User: How can an antibody grip a surface where exposed aromatic rings lie among charged side chains, covering the rings without burying a charge unpaired? The target is a TerB family tellurite resistance protein from Chitinophagaceae.

Target: MSLFGSLFGKKTPPIQCPRCLGKGHVDSDDIKRLNKELKWQPGSCAYCEGSGKVDPDMLNKIAVDEAYLTTDLSKEERQRVIDNDAEALERGRIFEEETNRFIREINFLHYIGKLDADKISEFYLIARFAEKLDGKMYEQEKKELIDYVNRVIALNNSQLN

Starting antibody Fv: VH: QVQLQESGPGLVKPSQTLSLTCSFSGFLLLFMTHSSGWIRQPSGKGLEWLAHINNMGSINYNPSLKSRLTISKDTSKNQVSLKITSVTAADTAVYFCAHKGWETNALAYWGQGTLVTVSS VL: DIQMTQSTSSLSASVGDRVTITCRASQSVHDNINWYQQKPGKAVKLLIYYAANLVSGVPSRFSGSGSGTDYTLTISSLQQEDFATYFCQQDDSTVYTFGQGTKLEIK

The two are predicted to dock like this:
């Protein structure tokens, strides 16, 4: 193949991004459809980098629902994952392992430990900071954690039904 | 009290490296994608985002400044640091650190800011 | 980079007024826009995230609306403590940008 051939080689047209469905943005409906309510926040689509379109080859490189491709993942780290960089792949494995463990711990504390979301959230806040916390920022952080814990519990309840 | 606290040199001479540290307490490090970052504001001007870093070490820089910026995180000290090399008078500003909130995915927590003046 | 434009740099209003502050993006930001309040000597405060969601503890007189490239922050009945500078900010991309700010002053 000549240099000009490789520069102008046949390329299939981009397809609609299957993660964001062409929006360039991942919203709560996309997150629910891909079962990522516990791992993603709404934001720019890391799969297509906000363009809404992907090269069809992307489907062979990275799963559409790859959890480590979060909505605020850096462009450089995304590229390392796509390129099968060993350290980036290991960080992705750790991300999924740690988030799954956190989810299992919350479910254990709730269903076995009989704790409600308020107490589970207090447990994590106290355990992480080693001293009593109060004030406005503490209340905001606690509320965010309560909302997350309630999502974990709600999703587990829907699976049991 | 839960606080983000910026620490900086106050005065830096042109061409030197500006180093800033944000110390935090009471913040959750439970989420691997929880991000911390830096924003600056020159006197009488708007806010300019500089960088942010998450707990997995993923970094985003303002591309217009990227060649002069280094952000890092030391989880053992609960600190996020920013360095800006080759400073000029244009780098005189109040520097804020901030954390993204989990639920909001926005800059929900801000420090009070620290003034850095670049002057001979 | 996505540019965020707040066409009004300064606004004068009286307590009780309904105030709107506008923000335009150079391209669609898909509701990935946040609103912040800054008072002199105070930390910056997040008011609204994802275009229209009110942060817990922010008074209900604040609201956000808009879509695509055009977004607004509305204060339905202005209070004395609302005199501040207001910034919009987009996080639709991994490169965040702020509007220039709108300073709300006592008339």
């Amino acid at each position: 193949m000549s240099l000009f051939g490789s520069l102008f080689g046949k390329k299939t047209p981009p397809i609609q991004c299957p993660r964001c469905l062409g929006k360039g943005h991942v919203d709560s409906d996309d997150i629910k459809r891909l079962n990522k309510e516990l791992k993603w926040q709404p934001g720019s689509c890391a799969y297509c980098e906000g363009s809404g379109k992907v090269d069809p080859d992307m489907l062979n490189k990275i799963a559409v629902d790859e959890a480590y491709l979060t909505t605020d993942l850096s462009k450089e780290e995304r590229q390392r994952v796509i390129d099968n960089d060993a350290e980036a792949l290991e960080r992705g494995r750790i991300f999924e392992e740690e988030t799954n463990r956190f989810i299992r711990e919350i479910n254990f504390l709730h269903y076995i430990g009989k704790l409600d979301a308020d107490k589970i959230s207090e447990f994590y806040l106290i355990a992480r900071f080693a001293e009593k916390l109060d004030g406005k920022m503490y209340e905001q952080e606690k509320k965010e954690l309560i909302d997350y814990v309630n999502r974990v519990i709600a999703l587990n309840n829907s699976q049991l039904n | 009290q839960v606080q983000l606290q910026e620490s900086g040199p106050g005065l830096v001479k042109p061409s030197q490296t500006l180093s800033l540290t944000c110390s935090f307490s009471g913040f959750l490090l439970l989420f691997m994608t929880h991000s911390s970052g830096w924003i600056r504001q020159p006197s009488g001007k708007g806010l300019e985002w500089l960088a942010h870093i998450n707990n997995m070490g993923s970094i985003n820089y303002n591309p217009s400044l990227k060649s002069r910026l280094t952000i890092s995180k030391d989880t053992s000290k609960n600190q996020v640091s920013l360095k800006i090399t080759s400073v000029t008078a244009a780098d005189t500003a109040v520097y804020f650190c901030a954390h993204k909130g989990w639920e909001t995915n926005a800059l929900a927590y801000w420090g009070q800011g620290t003034l850095v003046t670049v002057s001979s | 980079d996505i540019q965020m434009t707040q066409s009004t740099s300064s606004l004068s209003a009286s307590v009780g007024d309904r105030v709107t502050i506008t923000c335009r993006a150079s391209q669609s930001v898909h509701d990935n826009i946040n609103w912040y309040q800054q008072k002199p000597g105070k930390a910056v405060k997040l008011l609204i995230y994802y275009a229209a969601n009110l942060v817990s503890g922010v008074p209900s007189r604040f609201s956000g609306s808009g879509s695509g490239t055009d977004y607004t922050l509305t204060i339905s009945s202005l209070q004395q403590e609302d005199f501040a500078t207001y910034f919009c900010q987009q996080d639709d991309s991994t490169v965040y940008t702020f509007g220039q700010g709108t300073k709300l002053e006592i008339k």

Expert: It needs nonpolar side chains for the rings and well-placed polar partners for the charges. All structures and binding effects here are predictions, not measurements. HC and LC mark the antibody's heavy and light chains, each numbered sequentially, and residues without either label belong to the target. Each round is compared with the parent sequence, the best design so far.

User: What does HC Tyr109→His do?

Expert: Predicted binding is weaker. In CDR-H3, the tyrosine lies against target Met137 and Gln140 and hydrogen-bonds to Glu144. The shorter histidine may not span those partners, though it cannot be placed reliably.

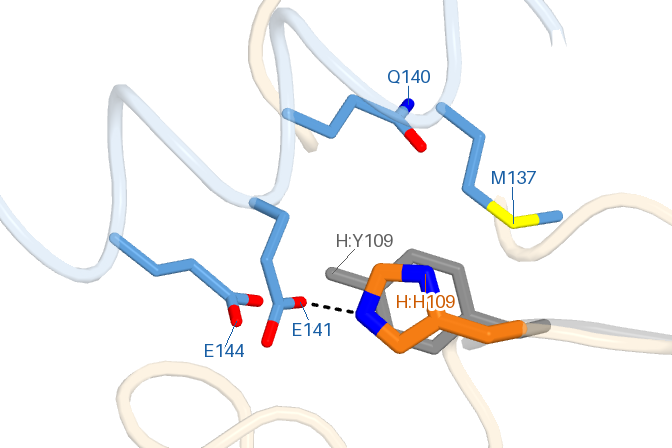
HC Tyr109→His near target Met137, Gln140 and Glu144, with the old side chain gray, the new one orange and target residues blue. The close-ups each come from a single predicted structure, whose polar contacts are dashed; the description keeps to bonds found in a majority of the models.

User: And HC Met32→Phe?

Expert: Predicted binding is about the same, so methionine stays. This CDR-H1 residue touches target Phe95 and Glu98, whereas phenylalanine keeps Phe95 and trades Glu98 for Thr99 and Phe102. The exchange appears to be an even one.

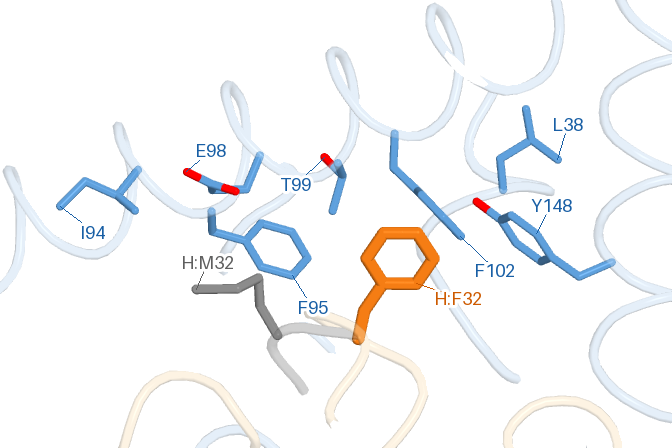
HC Met32→Phe with target Phe95, Glu98, Thr99 and Phe102.

User: What about HC Ile59→Leu + LC Asn32→Tyr?

Expert: The pair is predicted to bind much more weakly. HC Ile59 in CDR-H2 only grazes target Ser74 and Glu76, while LC Asn32 in CDR-L1 hydrogen-bonds to His25. Neither replacement has a dependable modelled position. A bulky tyrosine might disrupt that bond, but the two effects cannot be separated.

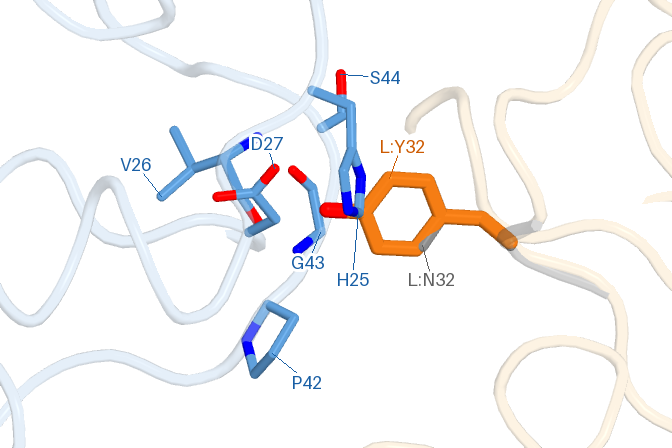
LC Asn32→Tyr, overlaid on the parent's pose, near target His25, Asp27 and Pro42.

User: How does HC Ile59→Ser fare alone?

Expert: The modelled interaction is essentially unchanged, and isoleucine stays. Both side chains merely brush target Ser74 and Glu76, which suggests that this position contributes little.

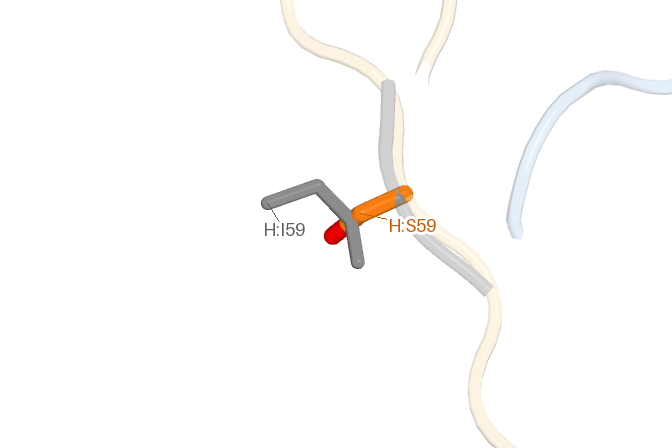
HC Ile59→Ser, with no target residue near enough to draw.

User: What happens with HC Phe27→Tyr + HC Ser58→Tyr?

Expert: By the model, this variant is far less likely to bind. HC Phe27 in CDR-H1 scarcely reaches target Phe129 and Glu141, but HC Ser58 in CDR-H2 hydrogen-bonds to both the backbone and side chain of Ser74. A tyrosine hydroxyl sits much farther out and probably cannot reproduce those bonds. Both new rings have uncertain positions, however, and either could be responsible.

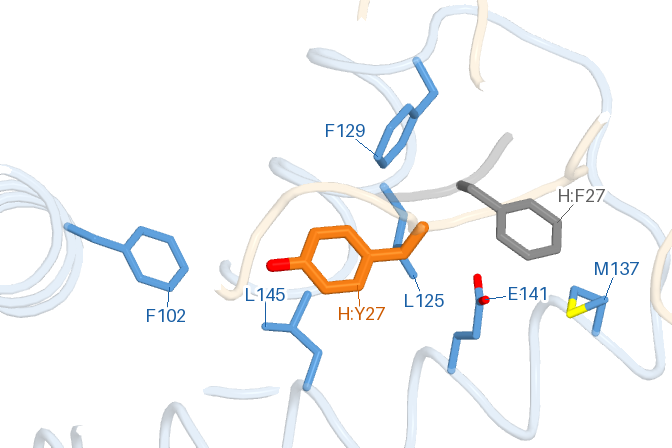
HC Phe27→Tyr among target Leu125, Phe129, Glu141 and Leu145.

User: And HC Thr104→His + LC His30→Tyr?

Expert: This pair is predicted to bind more tightly, and both changes enter the parent sequence. In CDR-H3, threonine hardly touches target Glu144, whereas the longer histidine hydrogen-bonds to it. In CDR-L1, tyrosine keeps the old contact with His25 and adds Lys23.

Elsewhere, HC Trp102 gains packing against Phe102 and Leu145, and HC Leu28 against Arg128, while HC Ser35 loses its bond to Asp72 and HC Glu103 leaves Glu144. Longer reach may help at both changed positions, but neither can be credited alone.

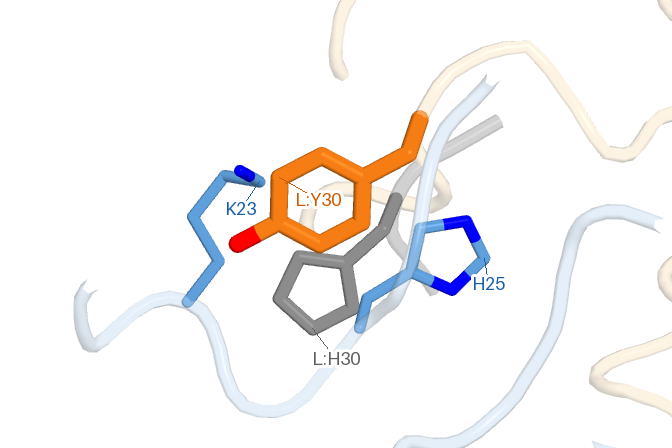
LC His30→Tyr beside target Lys23 and His25.

User: What does HC Glu103→Phe do?

Expert: Predicted binding holds roughly level, so glutamate stays. This CDR-H3 residue forms a salt bridge with target Arg151, rests on Tyr148 and hydrogen-bonds to that residue's backbone. Phenylalanine gives up both polar links but contacts Leu38, Lys39, Gln41 and Tyr148, and its backbone bonds to Gln41. HC Phe27 also gains packing, while LC Asn32 loses its bond to His25. Gains and losses seem to cancel.

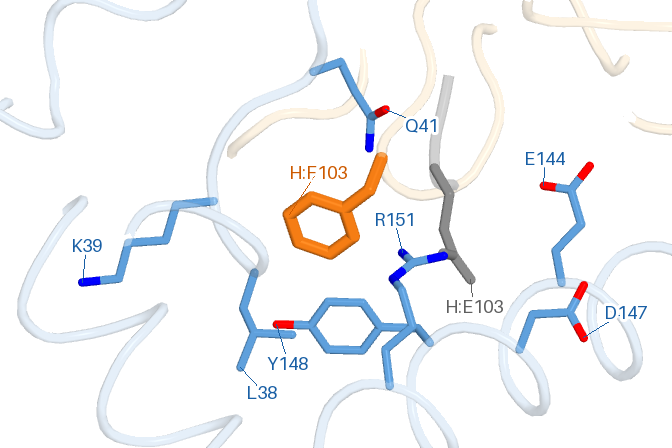
HC Glu103→Phe with target Leu38, Lys39, Gln41, Tyr148 and Arg151.

User: How about HC Glu103→Asp + LC Tyr50→Trp?

Expert: The modelled interaction gets much weaker. Aspartate retains the Arg151 salt bridge and Tyr148 packing but loses the backbone hydrogen bond, perhaps because it is shorter. In CDR-L2, tryptophan sits on target Pro42 as tyrosine does. HC Leu28 loses its links to Arg128 and Glu141, and HC Tyr109 gains Met137. These modest differences do not fully explain so large a drop, or show which change causes it.

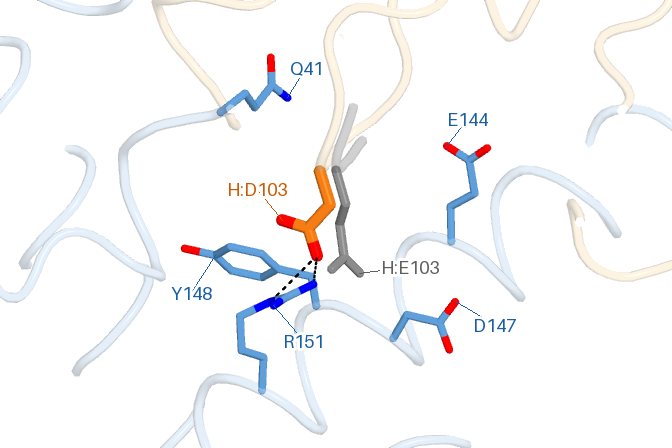
HC Glu103→Asp near target Asp147, Tyr148 and Arg151.

User: What about HC Asn54→Trp?

Expert: Predicted binding is far weaker. The asparagine, in CDR-H2, lies just at the edge of contact with target Asp72. Tryptophan may be too large for the space, although there is no trustworthy pose to confirm that.

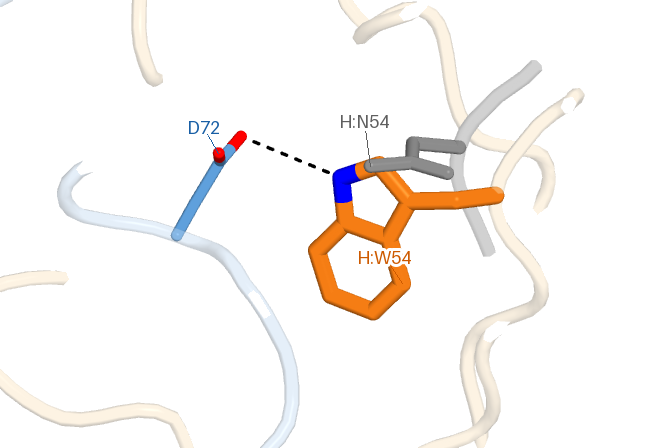
HC Asn54→Trp beside target Asp72.

User: And HC Asn54→Asp?

Expert: This is also predicted to bind much more weakly. The faint contact with Asp72 gives way to no stable target contact, though HC Met56 picks up Ile94. Aspartate is about the size of asparagine, so repulsion between the two carboxylates is a likelier cause than bulk.

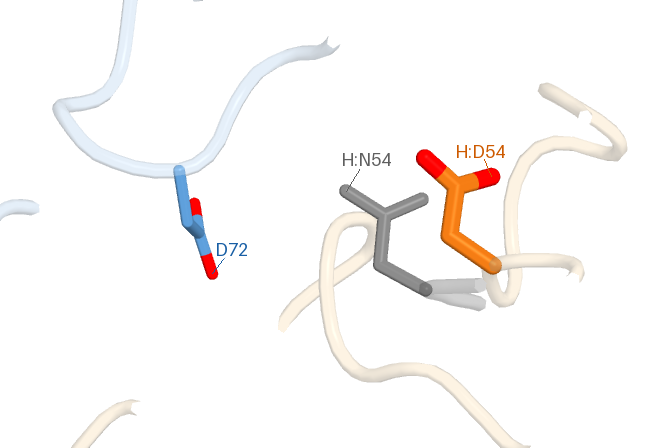
HC Asn54→Asp beside target Asp72.

User: What comes of HC Gly101→Glu?

Expert: The modelled interaction gets stronger, and the change is carried forward. Glycine in CDR-H3 barely meets target Glu144, while glutamate packs against it despite their like charges. The pose also shifts: HC Leu29 gains Leu145, HC Asn54 settles against Asp72, and HC Trp102 gains Lys39 while leaving Phe102 and Glu144. HC Leu28 loses its backbone bond to Glu141. The rearrangement may outweigh the repulsion, but the contacts offer no clear explanation.

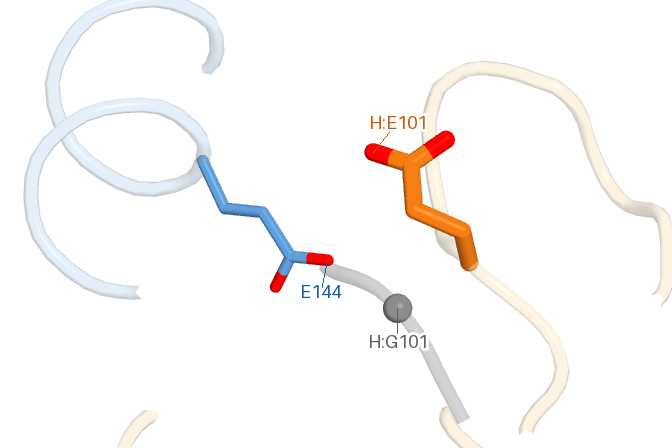
HC Gly101→Glu next to target Glu144.

User: What does HC Met32→Leu do in this parent sequence?

Expert: Predicted binding is stronger, so leucine is kept. Methionine by now rests on target Tyr148, and leucine does the same. HC Leu28 gains packing with Leu145 and HC Glu103 with Tyr148, while LC Ser93 loses a bond to the Pro42 backbone. The branched, less flexible leucine may help seat the neighbouring residues.

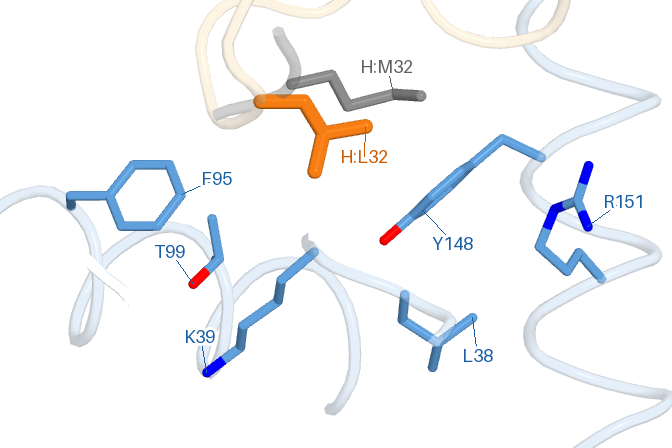
HC Met32→Leu among target Leu38, Phe95, Thr99 and Tyr148.

User: How does HC Glu103→Phe fare on this background?

Expert: It is now far less likely to bind, by the model. Glutamate holds the Arg151 salt bridge and the Tyr148 backbone bond, and lies against Asp147 and Tyr148. Phenylalanine cannot be positioned with confidence. Since the same change is neutral on the earlier parent, the shifted pose may no longer offer the ring compensating contacts.

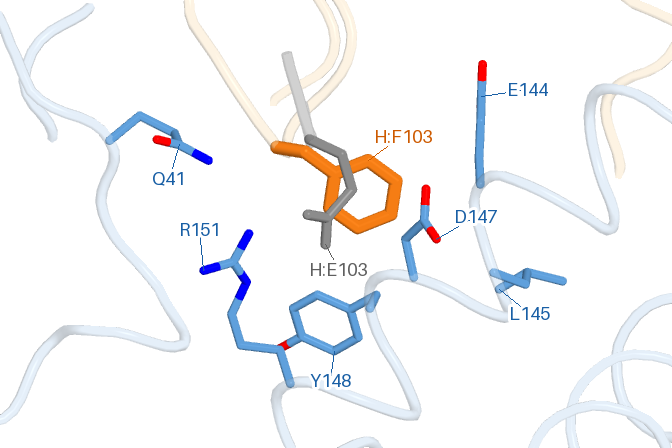
HC Glu103→Phe, overlaid on the parent's pose, near target Asp147, Tyr148 and Arg151.

User: And HC Phe31→Asp?

Expert: Predicted binding becomes much weaker. The CDR-H1 ring covers target Glu98, Thr99 and Phe102, whereas aspartate finds no lasting partner. HC Leu28 also loses Leu125, Phe129 and Leu145, although HC Leu29 gains Tyr124. Replacing the ring with a charge probably unsettles the loop's hydrophobic packing.

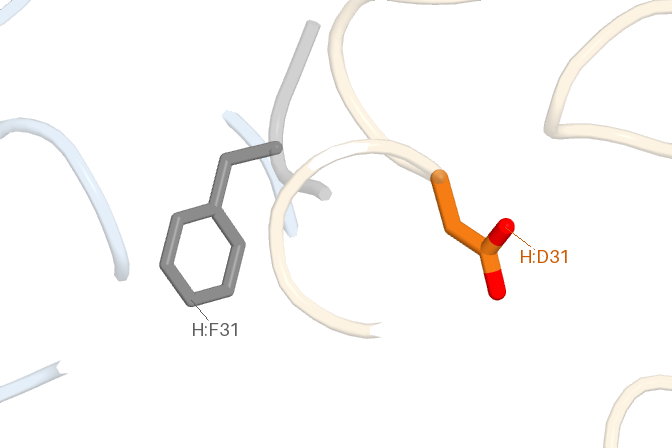
HC Phe31→Asp, with the old binder overlaid on the new pose and no target residue near enough to draw.

User: What about HC Asn54→Gln?

Expert: The variant is predicted to bind far more weakly. Asparagine now both touches and hydrogen-bonds to target Asp72. Glutamine does likewise and adds a bond to its backbone. Yet HC Thr33 loses Thr70 and Asp72, and LC Ser93 loses Thr71, while HC Phe27 gains Glu141 and HC Asn60 gains Ser74. The extra methylene may push neighbours off this target loop, costing more than the added bond returns.

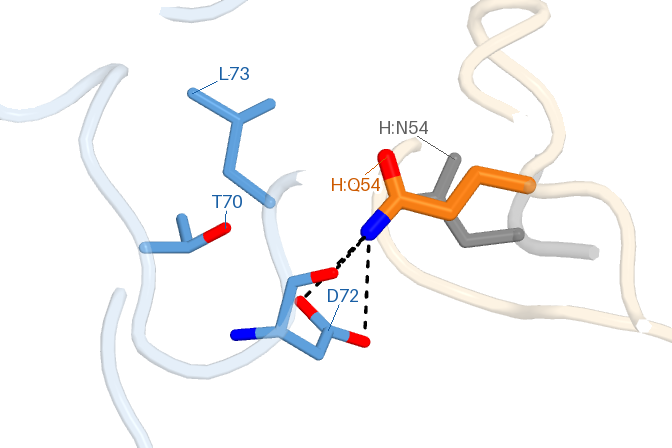
HC Asn54→Gln with target Thr70, Asp72 and Leu73.

User: Which design is best overall?

Expert: The one carrying HC Met32→Leu + HC Gly101→Glu + HC Thr104→His + LC His30→Tyr. It is predicted to bind much more tightly than the start, and its interface is modelled with confidence.

Final sequence: VH: QVQLQESGPGLVKPSQTLSLTCSFSGFLLLFLTHSSGWIRQPSGKGLEWLAHINNMGSINYNPSLKSRLTISKDTSKNQVSLKITSVTAADTAVYFCAHKEWEHNALAYWGQGTLVTVSS VL: DIQMTQSTSSLSASVGDRVTITCRASQSVYDNINWYQQKPGKAVKLLIYYAANLVSGVPSRFSGSGSGTDYTLTISSLQQEDFATYFCQQDDSTVYTFGQGTKLEIK

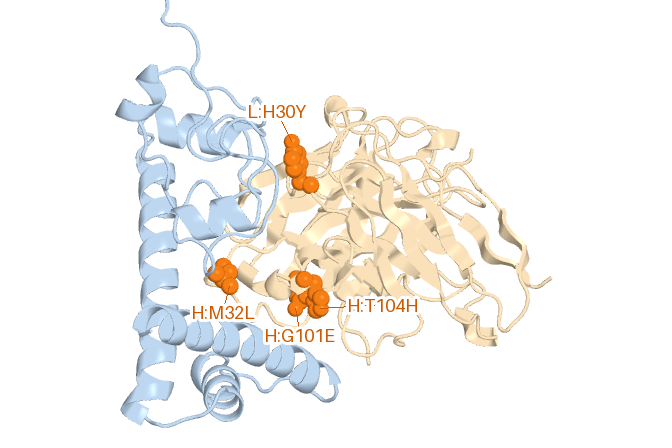
The whole final complex, with the target pale blue, the binder pale orange and side chains that differ from the start as orange spheres.

User: What does this target want from a binder?

Expert: The predictions favor nonpolar side chains over its helices. HC Phe31 covers target Phe102, HC Leu28 meets Leu125 and Leu145, HC Met56 lies on Phe95, and HC Leu32 and HC Trp102 share Tyr148.

Around these, they favor polar groups of suitable length: HC Asn54 at Asp72, HC Ser58 at Ser74, HC Glu103 at Arg151, HC Tyr109 at Glu144 and LC Asn32 at His25. HC His104 and LC Tyr30 are supported only as a pair, and the histidine's bond to Glu144 is not evident in the final pose. HC Glu101 is favored despite a nearby like charge, which may be particular to this pose.

They argue against an acid at HC position 31, an acid or a larger residue at HC 54, histidine at HC 109 and, in the final pose, phenylalanine at HC 103. Larger aromatics at HC 58, LC 32 and LC 50 are suspect, though only from paired changes.